The starting design was a 124-residue nanobody modelled against the bacterial hydrogenase assembly protein HypC. All structures and outcomes here were computed, and none was tested in the laboratory.

Target sequence: MCLAIPMKIKIIRGEFAQVEAGRLKRQINIQLLSSLKKGDYVIVHAGFAIKKLDPEQAKETLRMFDEIH

Starting nanobody: QVQLQESGGGLVQAGGSLKLSCTASGLTGTPIASGWFRQIARKKREFVASIFVIDGSTNYLDSVKGRFIISRDDAKNTLYLQMNSLKPEDTAVYYCAALISYYYGGIITAPLYWGQGTQVTVSS

A model of the two together, with the target as the first chain:
Amino acid sequence: MCLAIPMKIKIIRGEFAQVEAGRLKRQINIQLLSSLKKGDYVIVHAGFAIKKLDPEQAKETLRMFDEIH
Amino acid sequence: QVQLQESGGGLVQAGGSLKLSCTASGLTGTPIASGWFRQIARKKREFVASIFVIDGSTNYLDSVKGRFIISRDDAKNTLYLQMNSLKPEDTAVYYCAALISYYYGGIITAPLYWGQGTQVTVSS
Repeated sequence: MCLAIPMKIKIIRGEFAQVEAGRLKRQINIQLLSSLKKGDYVIVHAGFAIKKLDPEQAKETLRMFDEIH
Repeated sequence: QVQLQESGGGLVQAGGSLKLSCTASGLTGTPIASGWFRQIARKKREFVASIFVIDGSTNYLDSVKGRFIISRDDAKNTLYLQMNSLKPEDTAVYYCAALISYYYGGIITAPLYWGQGTQVTVSS
């Protein structure tokens, strides 16, 4: 199981979203998840959003990445 | 090459049930997720349901929640969609999709594969 940096949804356009983590910006496919909105955090695999994190999961995961740095 | 084959479509009266199946063959990568989409004539294909392999989590289009159940049988490499309390607005071509991950030469890719579709018609 790999630890992945949560990416924040900034813009949703149909089946795609623009997401960010720090300076990293990506366009990803979101068509396998439902009920995503701007500000949600997702885990991305090979260009697809594969999990929506609840706010507590996102906070904890981001905390872990901050502690490593 | 991965091929997805749907079955179980047909004609059913409103209030009835159908169970769709999607059997995968030629799997050489790691399955990540599977899902069902549908296309109503002259409209864009819309998401219906998905299931993720790692944690079994599911997602549903709001209009089908509580009526449709997605599930997997890993031993048979088969994805299911149990469709209950069917309504005429559920009439569509239903497509199976699978996200399969490949690790090759240090690079990860994950193409999304699609089936050919199966017609579901719900009469009033």

Numbering runs sequentially along each chain, not by an antibody scheme. The nanobody sat across a target loop (Q31 to S34) and neighbouring strands (H45, F48, I50, K51). Its framework residues F37 and F47 and its CDR3 residue L99 surrounded target L32, while L99 and L112 covered target F48. In CDR2, F52 lay against target L32, L33 and I50, S50 hydrogen-bonded to the backbone of target L32, and D55 formed a salt bridge with target K51. Binder I32 and S101 met target H45. This design was the first reference, the best so far, against which edits to the binder were judged.

Trial 1, A33->M + F52->V + L99->F + L112->Q, made binding far less likely by the model. No reliable pose emerged. Binder L99 and L112 had shared target F48, so enlarging one while making the other polar may have spoiled that hydrophobic fit, although the four edits could not be separated.

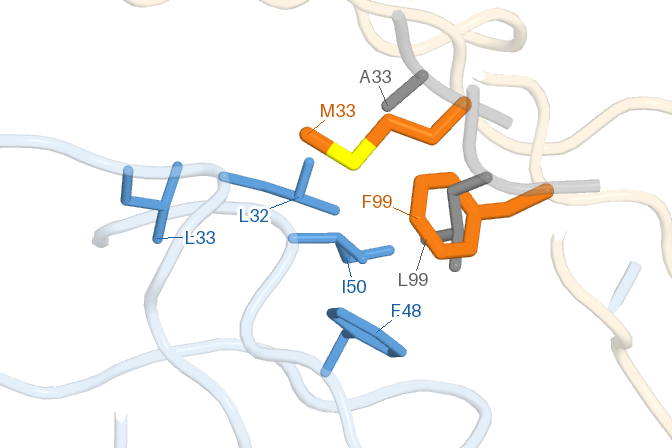
L99->F and A33->M near target L32, L33, F48 and I50, with old side chains gray, new ones orange and target residues blue. Dashes in these pictures mark polar contacts in a single prediction; the description keeps to bonds found in a majority of the models.

Trial 2 combined S50->G + S101->G, and the model again found binding far less likely. It could not place the nanobody with confidence. The serines had hydrogen-bonded to the target's L32 backbone and H45, and glycine offers no hydroxyl while also loosening the chain.

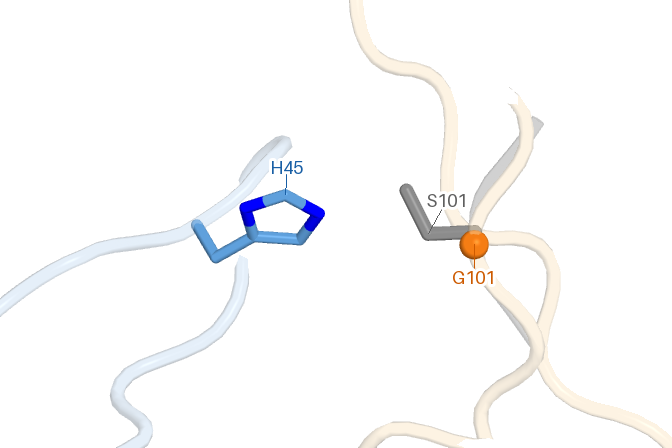
S101->G beside target H45, with the variant laid onto the reference's pose.

With I54->L + S57->W, trial 3 was more likely to bind, by the model, and became the reference. In CDR2, S57 had made no lasting contact, whereas W57 lay against target L33, K51 and K52. A broad indole ring can cover both a leucine and the hydrocarbon stems of lysines, which probably explains the gain, since binder L54 only grazed target M1. Binder F52 meanwhile traded target L32 and L33 for K51, and binder I32 reached target I50.

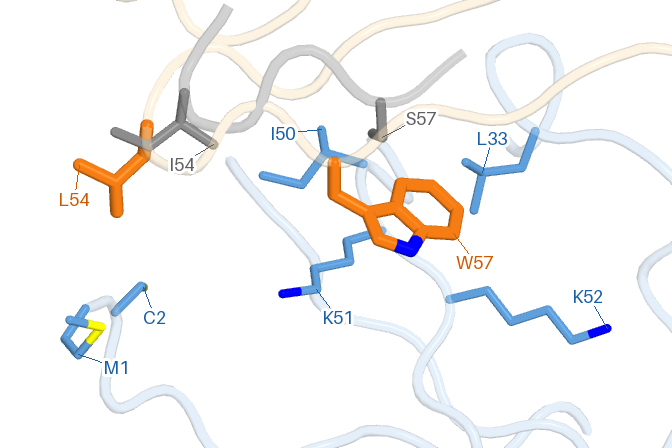
S57->W and I54->L with target M1, C2, L33, I50, K51 and K52.

Trial 4, T30->R + N59->D, was also predicted more likely to bind, and both edits were carried forward. Binder position 30 had no steady contact either way. Binder D59 kept the hydrogen bond that N59 had been making to the backbone of target S34, but leaned on S34 instead of L33. A carboxylate is a good acceptor for a backbone NH, though so small a contact change did not settle the cause.

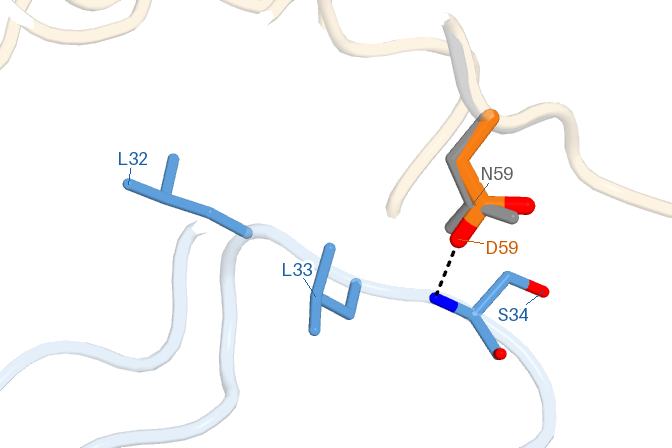
N59->D beside target L32, L33 and S34.

In trial 5, R30->T + I32->V + W57->S + D59->N lowered the modelled likelihood of binding. Binder V32 still met target H45 and I50, and N59 hydrogen-bonded well to target S34. Binder S57, however, merely brushed target K51, so the missing tryptophan surface was the likeliest cost.

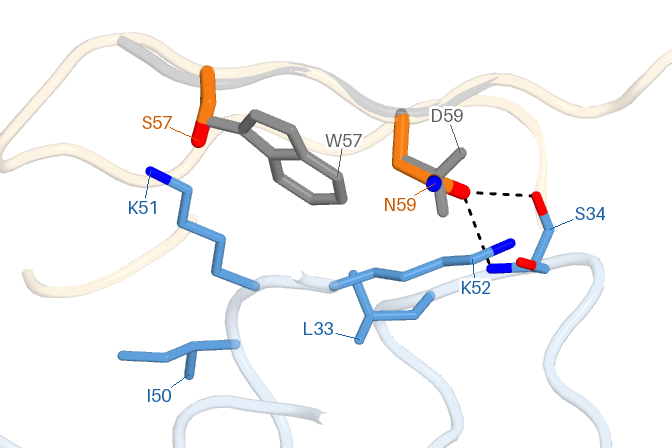
D59->N and W57->S with target L33, S34, I50, K51 and K52.

Trial 6 tried S50->Y + F52->E and came out far less likely to bind in the model. Binder Y50 reached target L32, L33 and I50, but its hydrogen bond went to the I50 backbone instead of L32. Binder E52 hardly met target I50, which the phenylalanine had covered, and both framework phenylalanines lost a contact. The tyrosine may have crowded the interface while the glutamate put a charge beside a hydrophobic patch.

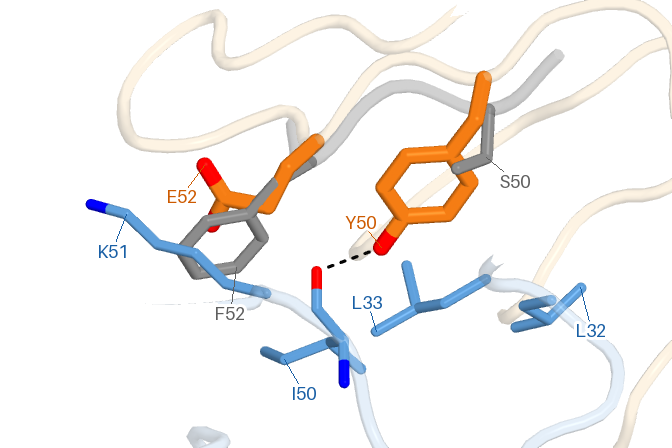
S50->Y and F52->E with target L32, L33, I50 and K51.

After F52->Y + S101->R + T109->S + A110->E in trial 7, the model rated binding less likely. Binder Y52 preserved the contacts with target I50 and K51. In CDR3, R101 and E110 both hydrogen-bonded to target H45, but R101 lacked the serine's close packing, and binder I32 slipped off target I50. The added polar contact perhaps could not pay for bringing two charges into the interface.

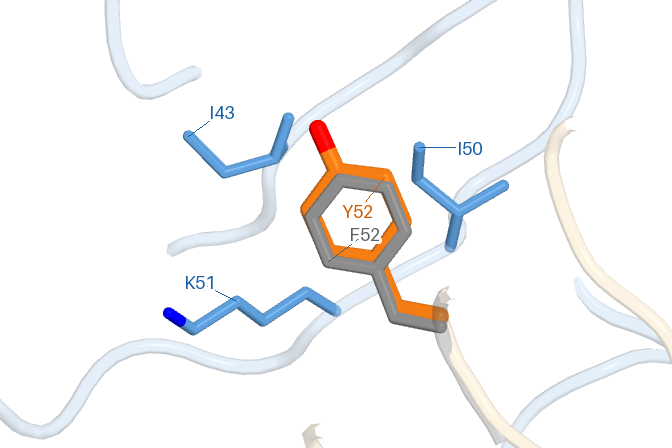
F52->Y near target I43, I50 and K51.

Trial 8, I32->T + F52->W + W57->D + D59->Y, left the design far less likely to bind, by the model. Binder D57 gained a salt bridge with target K51 but gave up the tryptophan's packing. Binder Y59 exchanged the bond to target S34 for one to the K52 backbone. Although binder W52 still covered target I50, T32 and A33 no longer did. An exposed salt bridge seemed a poor substitute for buried hydrophobic surface.

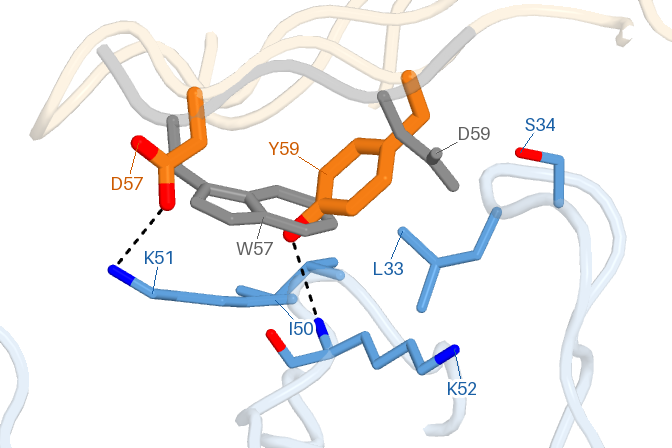
D59->Y and W57->D with target L33, S34, I50, K51 and K52.

For trial 9, I32->E + A33->V + W57->G + I100->V, predicted binding was likewise far less likely. Binder G57 could not cover target L33 or the lysines, and E32 hydrogen-bonded to target H45 but abandoned I50. Binder V33 added a contact with target L32, while position 100 stayed out of the interface. The pattern again suggested lost hydrophobic cover.

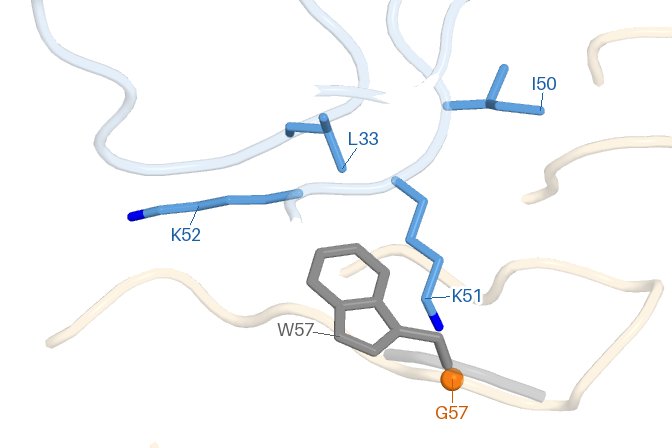
W57->G with target L33, I50, K51 and K52.

Trial 10 made I32->N + W57->Y, which the model judged less likely to bind. Binder Y57 retained both target lysines and bonded to the K52 backbone, but did not reach L33. Binder N32 hydrogen-bonded to target H45 and left I50, while S101 lost its own bond to H45. Keeping a ring at binder position 57 may have softened the loss.

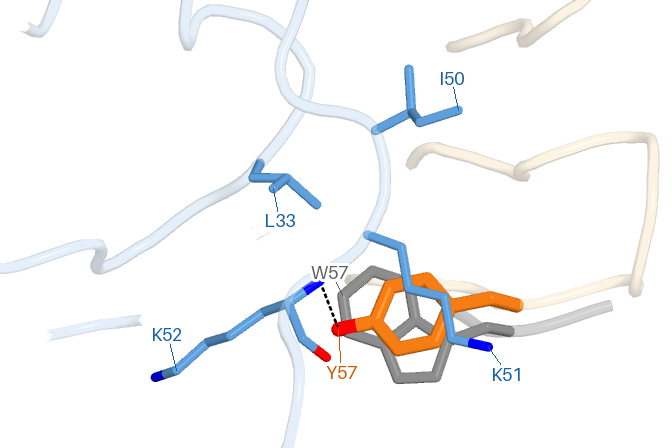
W57->Y with target L33, I50, K51 and K52.

A33->D + L112->V, in trial 11, made binding far less likely by the model. No dependable pose was found. Binder A33 had rested on target I50, an awkward neighbour for a carboxylate, and valine may have been too short to span target Q31, L32 and F48 as L112 had.

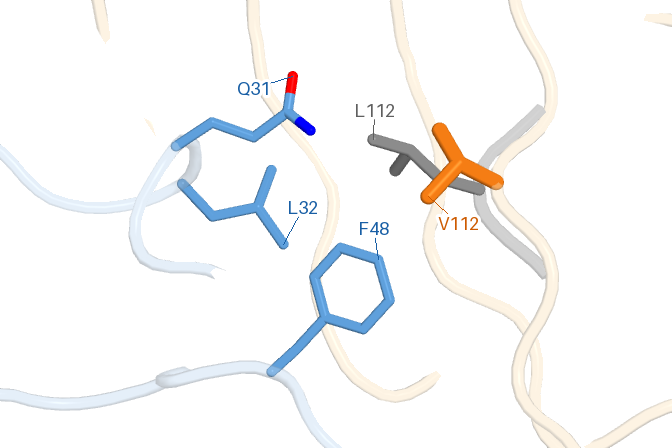
L112->V near target Q31, L32 and F48, with the variant laid onto the reference's pose.

Trial 12, D55->E + D59->S, was far less likely to bind according to the model. Binder E55 kept its charge, but bonded to the backbone of target C2 instead of pairing with K51. Binder S59 lost the hydrogen bond to target S34, and binder I32 and A33 came away from target I50. Side-chain length seemed to matter as well as charge.

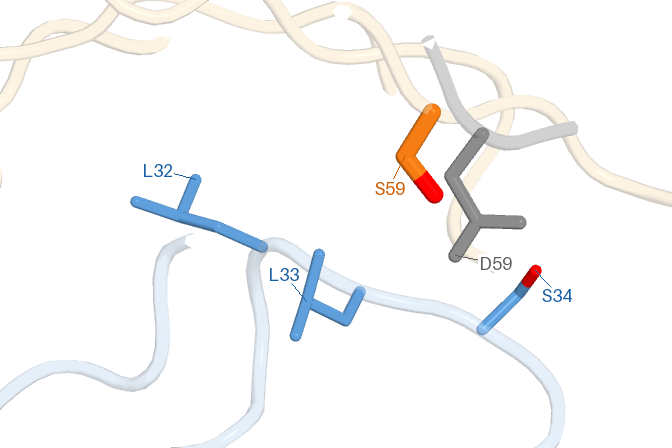
D59->S beside target L32, L33 and S34.

Trial 13 brought S34->A + F52->V + I108->T + P111->Y, raised the modelled likelihood of binding, and supplied the new reference. Binder V52 held target I50 while releasing K51, and the other three edited positions touched the target little or not at all. Binder D59 gained a second hydrogen bond to target S34 and a salt bridge with K52, and the backbone of binder Y60 also bonded to that serine. The smaller valine may have let CDR2 settle differently, but no edit was isolated. Its presence here showed that valine at 52 need not be harmful, despite trial 1.

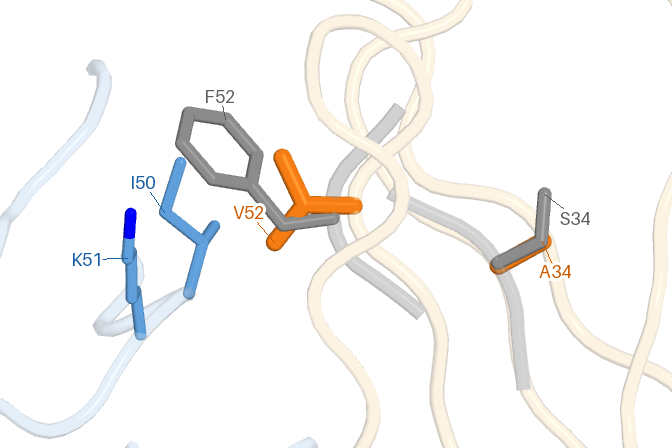
F52->V and S34->A with target I50 and K51.

In trial 14, L54->Q + L112->M left the design about as likely to bind, by the model, and the reference stood. Binder position 54 remained clear of the target. Binder M112 lost target Q31 but kept L32 and F48, suggesting that a long hydrophobic side chain was what counted there.

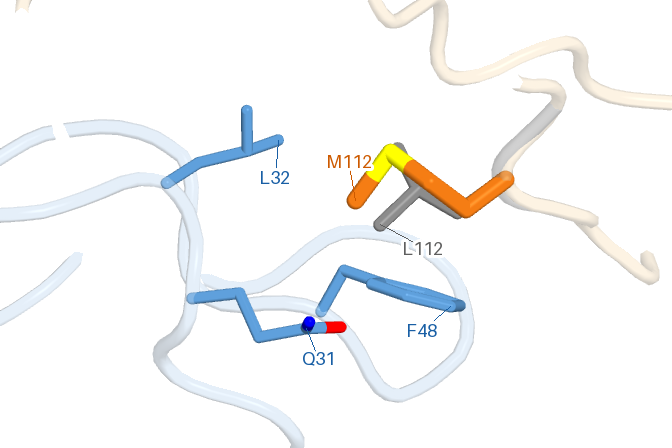
L112->M with target Q31, L32 and F48.

With L99->T + L112->S, trial 15 was predicted far less likely to bind. Binder T99 kept target F48 but lost L32, S112 scarcely reached the target, and S101 let go of target H45. Two short polar side chains probably left the hydrophobic centre underfilled.

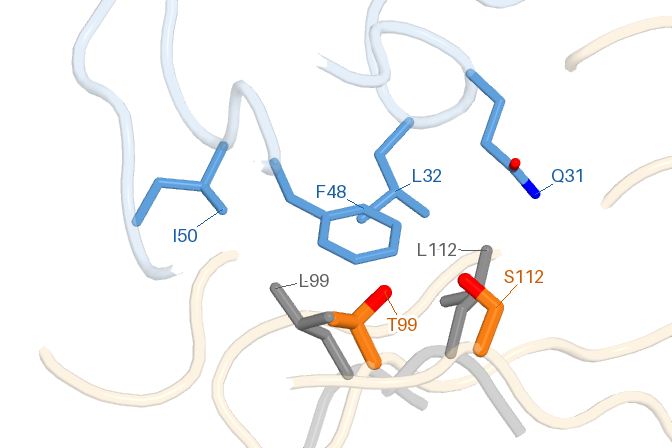
L99->T and L112->S with target Q31, L32, F48 and I50.

Trial 16, T108->I + A110->I, made binding less likely in the model. Binder position 108 remained peripheral. Binder I110 extended the alanine's contact with target F48 to H45 and A46, but binder S101 lost H45 and A33 lost target I50. The extra bulk may have displaced better contacts.

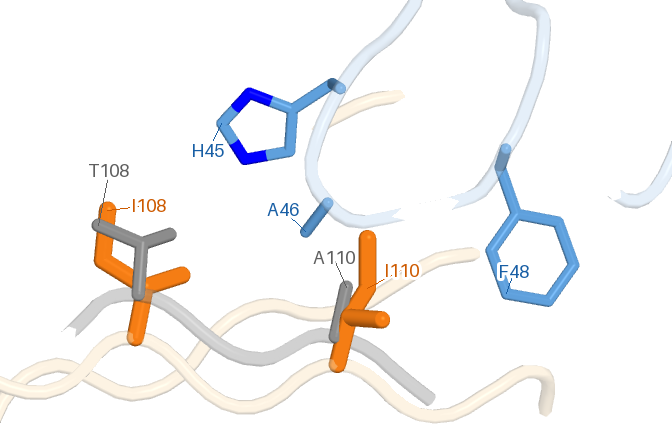
A110->I and T108->I with target H45, A46 and F48.

The best design overall was that of trial 13, carrying T30->R + S34->A + F52->V + I54->L + S57->W + N59->D + I108->T + P111->Y. By the model, it was far more likely to bind than the start, and its interface was confidently predicted.

Final nanobody: QVQLQESGGGLVQAGGSLKLSCTASGLTGRPIAAGWFRQIARKKREFVASIVVLDGWTDYLDSVKGRFIISRDDAKNTLYLQMNSLKPEDTAVYYCAALISYYYGGITTAYLYWGQGTQVTVSS

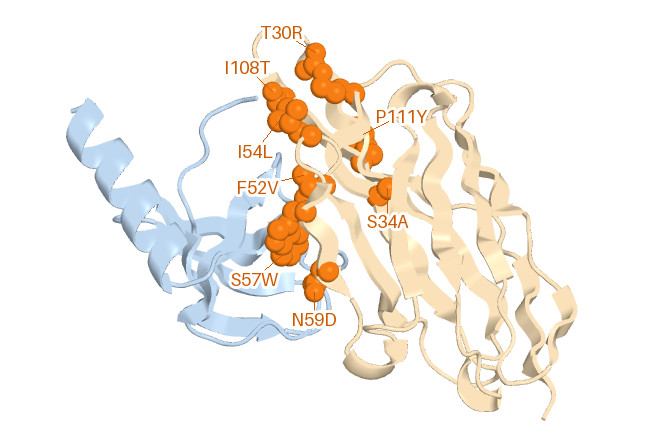
The final complex, with the target pale blue, the binder pale orange and side chains that differ from the start as orange spheres.

Edits always came in groups, so the lessons for single positions are inferences. The predictions favored hydrophobic cover of target L32 and F48, supplied by binder F37, F47, L99 and leucine or methionine at 112. They favored binder I32, a small A33 and valine or phenylalanine at 52 over target I50, and tryptophan at 57 across target L33, K51 and K52. Around this core they preferred short polar side chains: binder S50 for the target's L32 backbone, S101 for H45, D55 for K51, and D59 for S34 and K52. They disfavored polar or charged replacements at binder positions 32, 33, 52, 99 and 112, anything smaller than tryptophan at 57, and added bulk at 50, 101 or 110, even when it brought new contacts.